The target was GTP cyclohydrolase 1 from Streptococcus agalactiae serotype III.

Target sequence: MPNQEKMEKAIYQFLEALGENPDREGLKDTPKRVAKMYIEMFSGLNQDPKEQFTAVFSENHEEVVIVKDIPFYSMCEHHLVPFYGKAHIAYLPNDGRVTGLSKLARAFEVASKRPQLQERLTAQVAQALEDALAPKGIFVMIEAEHMCMTMRGIKKPGSKTITTVARGLYKDDRYERQEILSLIQKG

Starting minibinder sequence: LLVTVFINIDYDKGIYDVEVRAADDDDPKPTIKDKRTYKLPMDSNDVLWSKVFGLIQDIIDDN

Backbone model:
Amino acid sequence: MPNQEKMEKAIYQFLEALGENPDREGLKDTPKRVAKMYIEMFSGLNQDPKEQFTAVFSENHEEVVIVKDIPFYSMCEHHLVPFYGKAHIAYLPNDGRVTGLSKLARAFEVASKRPQLQERLTAQVAQALEDALAPKGIFVMIEAEHMCMTMRGIKKPGSKTITTVARGLYKDDRYERQEILSLIQKG
Amino acid sequence: LLVTVFINIDYDKGIYDVEVRAADDDDPKPTIKDKRTYKLPMDSNDVLWSKVFGLIQDIIDDN
């Protein structure tokens, strides 16, 4: 679990290593502020995304379930700099097994609030959904900007990375997949 | 199947560069499957997304 005092000390030492004076007026509170921010940004670190599906129901529900435009920020594990954007999660229920739409967003949040790779985040959310509901099909899409690329001038602002994971029906059937993509596109 | 699409905007050249990679969900090394260049400005954001979604669809079908 995060240790605020240890993080404050580490950040103080980082500022020293950078060649700054951590005791100067503008920086003396920075270790505390940065530690609080990281504790929030990494609040999913020791939680399991699949365990966020605490309410699974059996319904007469055979239609796709989709939550789109889930806003998120995550931290690229290469440089601990944000990537951020929107996520879209869709599944086709098996045996009427469904969960609350807020639980999909919560599971994504848990997976995203840790040091991550966008590809891993996409796959982990798909796997958590598979483990919790065993759906007939899964489609997860993340669209994001990566600040480690844009703020360093390697890519222009507005450049995006899109990742998708498709399983079951949504891997096997282009027309079913197209219905998901059409829903995502209509904002 | 994991599909990754990089959309890079190059304002100086007036283009979108698009690169598509794919891997099995548990494969750590995706390989490049397609690369395309489109001129800026696309008439709308919808036109770019339609092209990108088409590439994603084709890659999923082929793998």

All structures and effects described here were predicted by computation, and none was measured in an experiment.

The first candidate had lysine in place of Arg36, a residue on the binder's third strand that made no lasting contact with the target. Predicted affinity was essentially unchanged, and the starting sequence remained the best design so far. Lysine also stayed clear of the target, and exchanging one positive side chain for another there probably mattered little, although some packing along and just after the binder's first strand was lost.

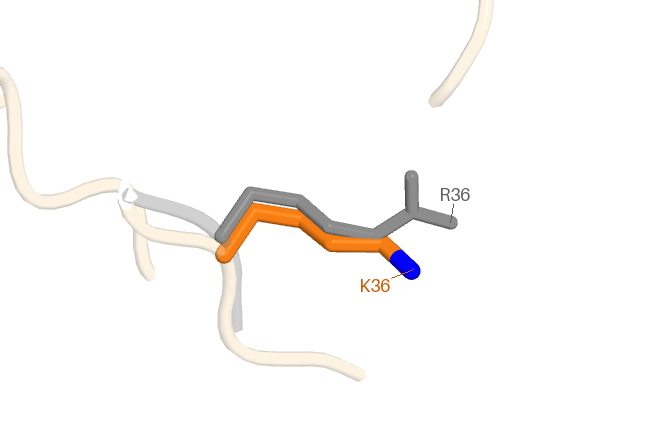
Lysine in place of binder Arg36, with the old side chain gray and the new one orange; target residues, blue in close-ups, are too distant to appear here. The close-ups each come from a single predicted structure, whose polar contacts are dashed; some don't hold up in repeat predictions, and the text doesn't count them.

Tyrosine was next put in place of Val5, a first-strand residue whose backbone hydrogen-bonded to that of target Ile162. The mutation was computed to be unfavorable and was dropped. Tyr5 kept the bond and packed against target Ile162 and Thr164, but binder Asp25 lost its salt bridge to target Arg167. Accommodating a large ring beside the paired strands may have cost more than the added packing returned.

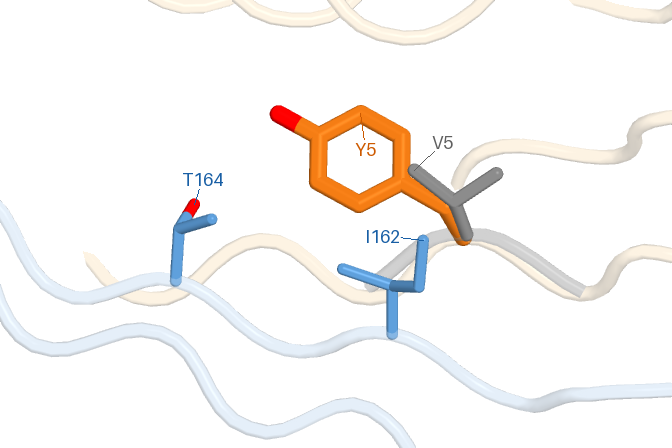
Tyrosine in place of binder Val5, with target Ile162 and Thr164.

Another candidate carried tryptophan in place of Asn63, the binder's C-terminal residue, which only grazed target Lys171. Predicted affinity decreased sharply, and asparagine was retained. Tryptophan made no closer contact with Lys171, while binder Ile9 and Tyr11 lost their packing against target Gly158 and Lys156. The local contacts did not explain so large an effect.

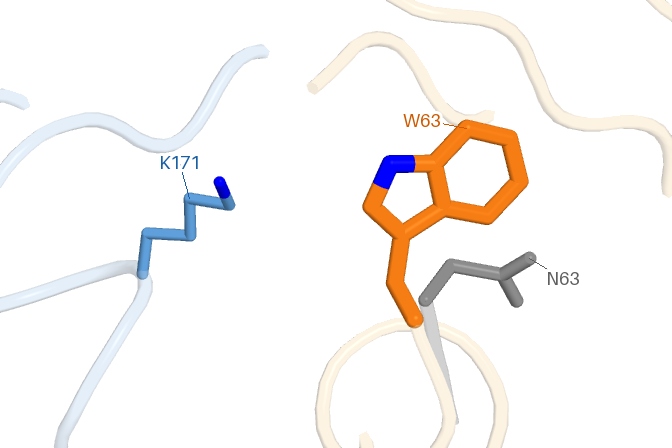
Tryptophan in place of binder Asn63, with target Lys171.

In the binder's helix, glutamate was tested in place of Gln57, which lay against target Arg174, Arg177 and Leu181 and hydrogen-bonded to Arg177, Gln178 and the backbone of Arg174. This change was computed to be unfavorable and was not kept. Glu57 formed a salt bridge with Arg177 and still touched Leu181, but the contacts with Arg174 and Gln178 disappeared, as did the salt bridges of binder Asp25 and Asp58. Unlike an amide, a carboxylate cannot donate hydrogen bonds, which probably made it a poor fit despite the nearby positive charges.

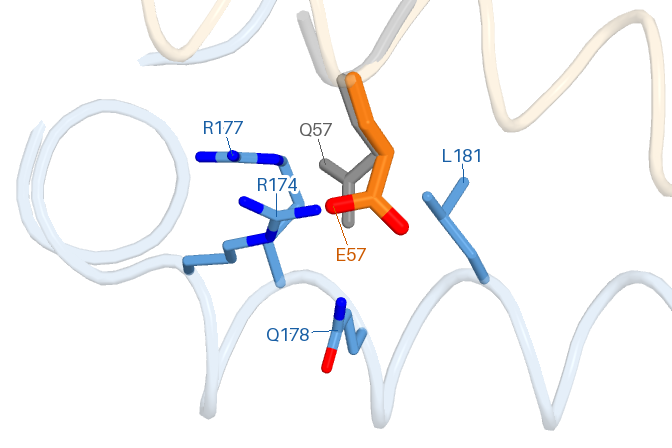
Glutamate in place of binder Gln57, with target Arg174, Arg177, Gln178 and Leu181.

Valine in place of Ile56 shortened a helix side chain that rested on target Thr164. The computed effect was neutral, so isoleucine stayed. Val56 only just reached Thr164, and packing against target Gln185 passed from binder Phe53 to Trp49. Close contact at position 56 therefore seemed to contribute little.

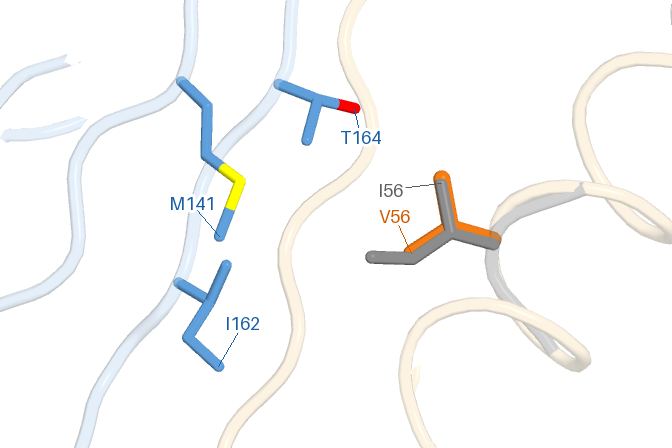
Valine in place of binder Ile56, with target Met141, Ile162 and Thr164.

One helical turn further on, aspartate was introduced in place of Ile60, which packed against target Lys171 and Arg177. Predicted affinity decreased, and the mutation was discarded. Asp60 traded that packing for a salt bridge to Arg177, binder Ile56 lost contact with target Thr164, and binder Asp25 switched from target Arg167 to Lys171. Lysine and arginine have long hydrocarbon stems, and covering them may have been worth more than pairing with a charged tip.

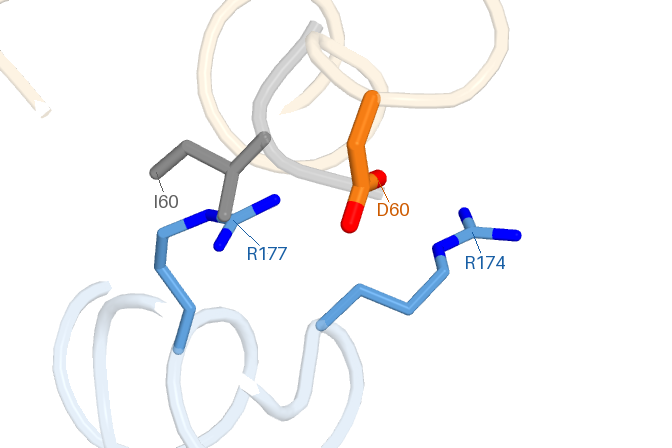
Aspartate in place of binder Ile60, with target Arg174 and Arg177 and the earlier binder superimposed on the new pose.

The next candidate had phenylalanine in place of Asn8, a first-strand residue lying against target Lys155. It was computed to be unfavorable and was set aside. Phe8 still touched Lys155, but binder Ile9 and Tyr11 lost their packing on the same target loop, and binder Leu1 lost its backbone hydrogen bond to target Ala166. The bulky nonpolar ring may have unsettled the strand at both ends.

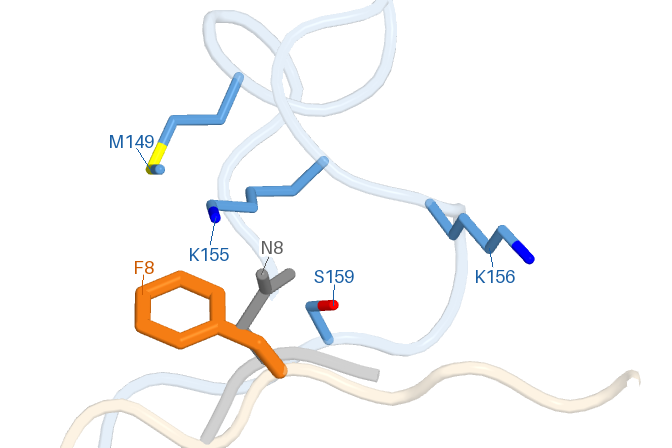
Phenylalanine in place of binder Asn8, with target Met149, Lys155, Lys156 and Ser159.

Glutamate was then tried in place of Ile60, the helix residue in contact with target Lys171 and Arg177. Predicted affinity decreased relative to the best design so far, which kept its isoleucine. Glu60 both packed against Arg177 and formed a salt bridge with it, but did not preserve the Lys171 contact. Binder Asp25 and Ser50 also lost their polar links to target Arg167 and Gln185. Both acidic replacements thus pointed to a preference for a hydrophobic side chain here.

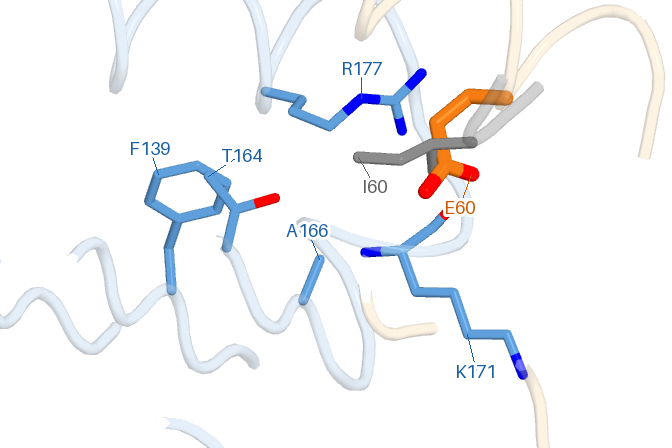
Glutamate in place of binder Ile60, with target Phe139, Thr164, Ala166, Lys171 and Arg177.

Serine in place of Asp46 altered a helix residue that hydrogen-bonded through its backbone to target Gln185. There was no appreciable change in predicted affinity, and the mutation was not adopted. Ser46 made the same bond, as might be expected of an interaction that did not involve the binder's side chain.

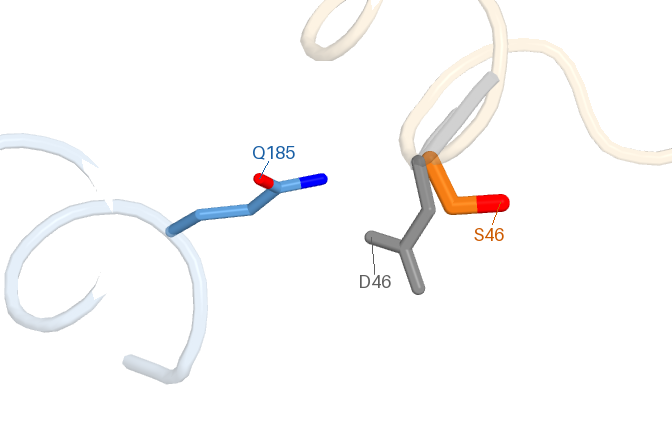
Serine in place of binder Asp46, with target Gln185.

A further candidate put tryptophan in place of Gln57, amid that residue's contacts with target Arg174, Arg177, Gln178 and Leu181. Predicted affinity held about level, and glutamine was kept. Trp57 packed against all of these residues and target Phe139, and retained a hydrogen bond to Gln178. Broader packing plausibly offset the other hydrogen bonds it gave up. Tryptophan also shares with glutamine a neutral side chain that can donate a hydrogen bond, which may explain why it was tolerated where glutamate was not.

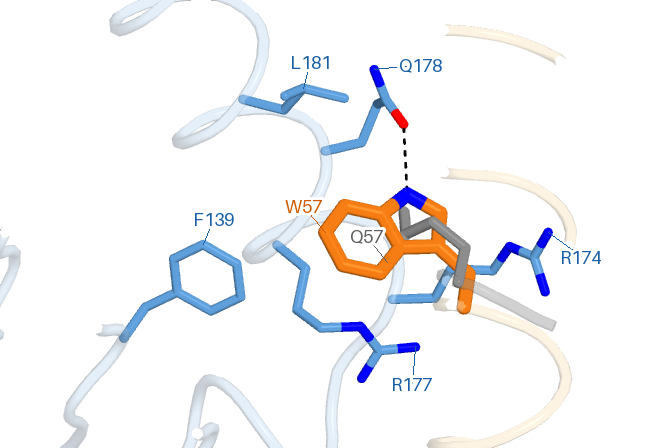
Tryptophan in place of binder Gln57, with target Phe139, Arg174, Arg177, Gln178 and Leu181.

Histidine was examined in place of Asn8, the binder's neighbor of target Lys155. The mutation was computed to be neither favorable nor unfavorable and was not carried forward. His8 made only glancing contact with target Ser159, and binder Tyr11 and Ser50 lost their contacts with target Lys156 and Gln185. Packing on Lys155 appeared dispensable, and histidine may have fitted better than phenylalanine because it is smaller and polar.

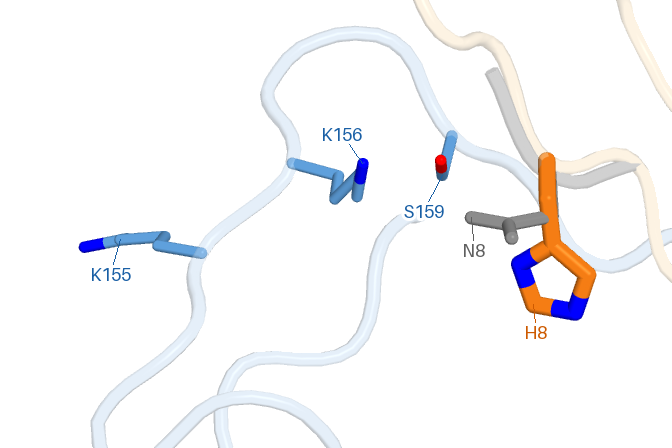
Histidine in place of binder Asn8, with target Lys155, Lys156 and Ser159.

Leucine was put in place of Asp58, a helix residue that formed a salt bridge with target Arg174. Predicted affinity stayed much the same, leaving the starting sequence as the best design so far. Leu58 had no persistent contact with the target. The lost bridge was apparently worth little, perhaps because binder Asp61 also paired with Arg174.

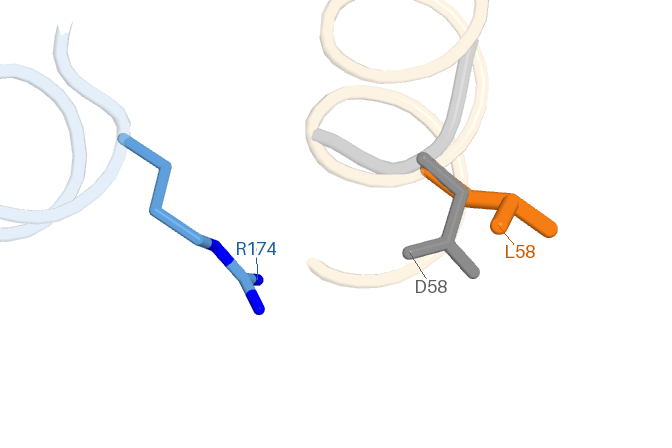
Leucine in place of binder Asp58, with target Arg174.

On the binder's third strand, leucine was tested in place of Lys33, which had no stable contact with the target. Predicted affinity increased substantially, and this candidate became the best design so far. Leu33 did not engage the target either. Elsewhere, binder Leu1 and Asp25 gained packing against target Lys171 and Val165, while binder Ile7 and Ile60 lost theirs against target Ile162 and Lys171. These shifts did not clearly account for the gain, which may have arisen indirectly through the binder's own fold.

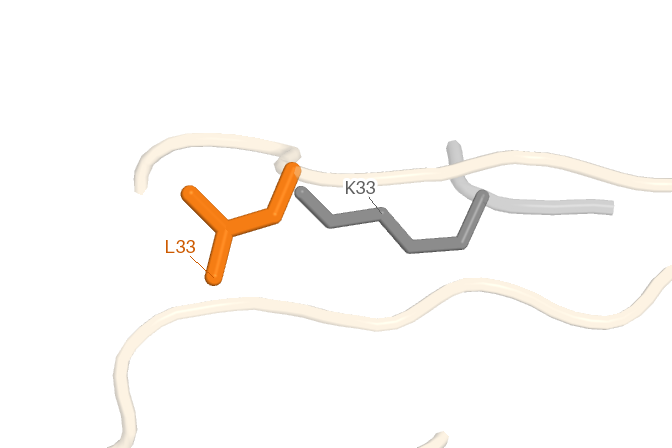
Leucine in place of binder Lys33, with the earlier binder superimposed on the new pose and no target residue near enough to show.

With Leu33 retained, arginine was introduced in place of Asp26, a loop residue without a consistent partner on the target. The mutation was computed to be favorable and was added to the best design so far. Arg26 formed a salt bridge with target Glu130 and packed against target Arg167, and binder Ile60 regained its contact with target Lys171. The longer, positive side chain reached a partner unsuited to aspartate, and the new contacts probably outweighed any repulsion from Arg167.

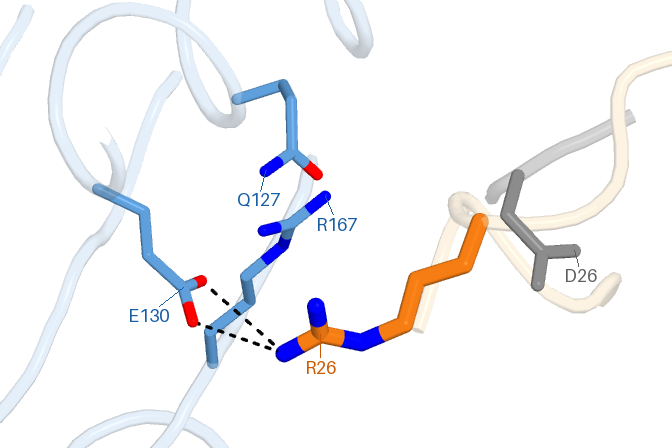
Arginine in place of binder Asp26, with target Gln127, Glu130 and Arg167.

In the design carrying Leu33 and Arg26, aspartate was put in place of Ile7, whose backbone hydrogen-bonded to that of target Lys160. Predicted affinity decreased, so the mutation was rejected. Asp7 touched target Ser159 and Lys160, and binder Val5 gained packing against target Ile162, but a side-chain hydrogen bond to the Lys160 backbone replaced the bond between the two backbones. Aspartate suits a β-strand less well than isoleucine does and probably weakened the pairing.

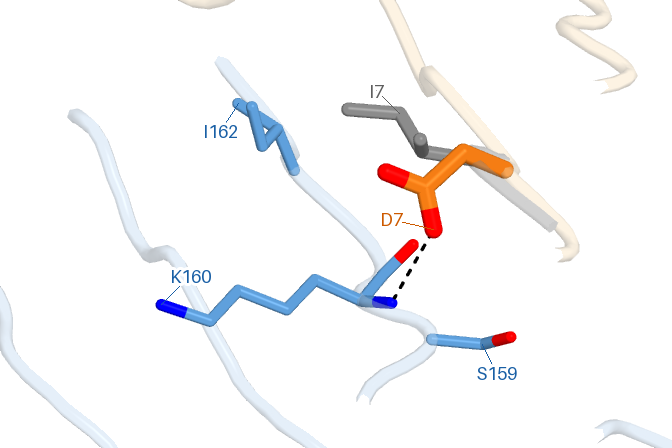
Aspartate in place of binder Ile7, with target Ser159, Lys160 and Ile162.

The best design overall combined leucine in place of Lys33 with arginine in place of Asp26. Its predicted affinity was far higher than that of the starting design, and its interface was modelled with confidence.

Final sequence: LLVTVFINIDYDKGIYDVEVRAADDRDPKPTILDKRTYKLPMDSNDVLWSKVFGLIQDIIDDN

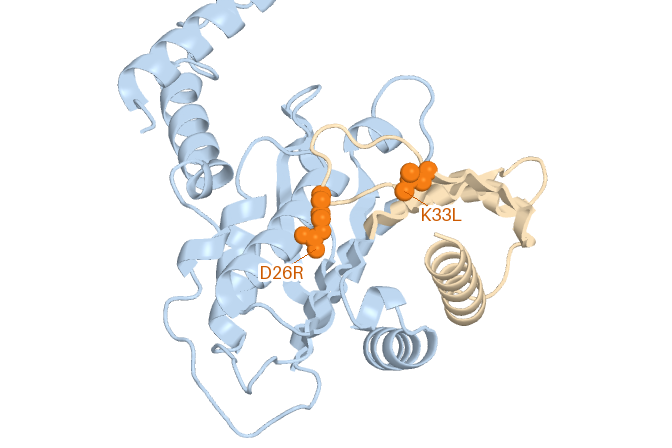
The final complex, with the target pale blue, the binder pale orange, and the binder's Leu33 and Arg26 side chains as orange spheres.

Taken together, the predictions favored a binder whose first strand paired through the backbones of Leu1, Val3, Val5 and Ile7 with target Ala166, Thr164, Ile162 and Lys160. Branched hydrophobic side chains were preferred at binder positions 5 and 7, and a polar one at 8. In the binder's helix, the aromatic Trp49 and Phe53, which were not varied, covered a target surface including Met141, Ile162 and Leu181. The target's basic patch of Lys171, Arg174 and Arg177 was best matched by a neutral hydrogen-bond donor with good packing at binder position 57 and a hydrophobic residue at 60, with binder Asp61 supplying salt bridges. The predictions also favored leucine at binder position 33, outside the interface, and arginine at 26, within reach of target Glu130. They disfavored acidic residues at binder positions 7, 57 and 60, even where a salt bridge formed, and the bulky aromatic residues tried at 5, 8 and especially 63.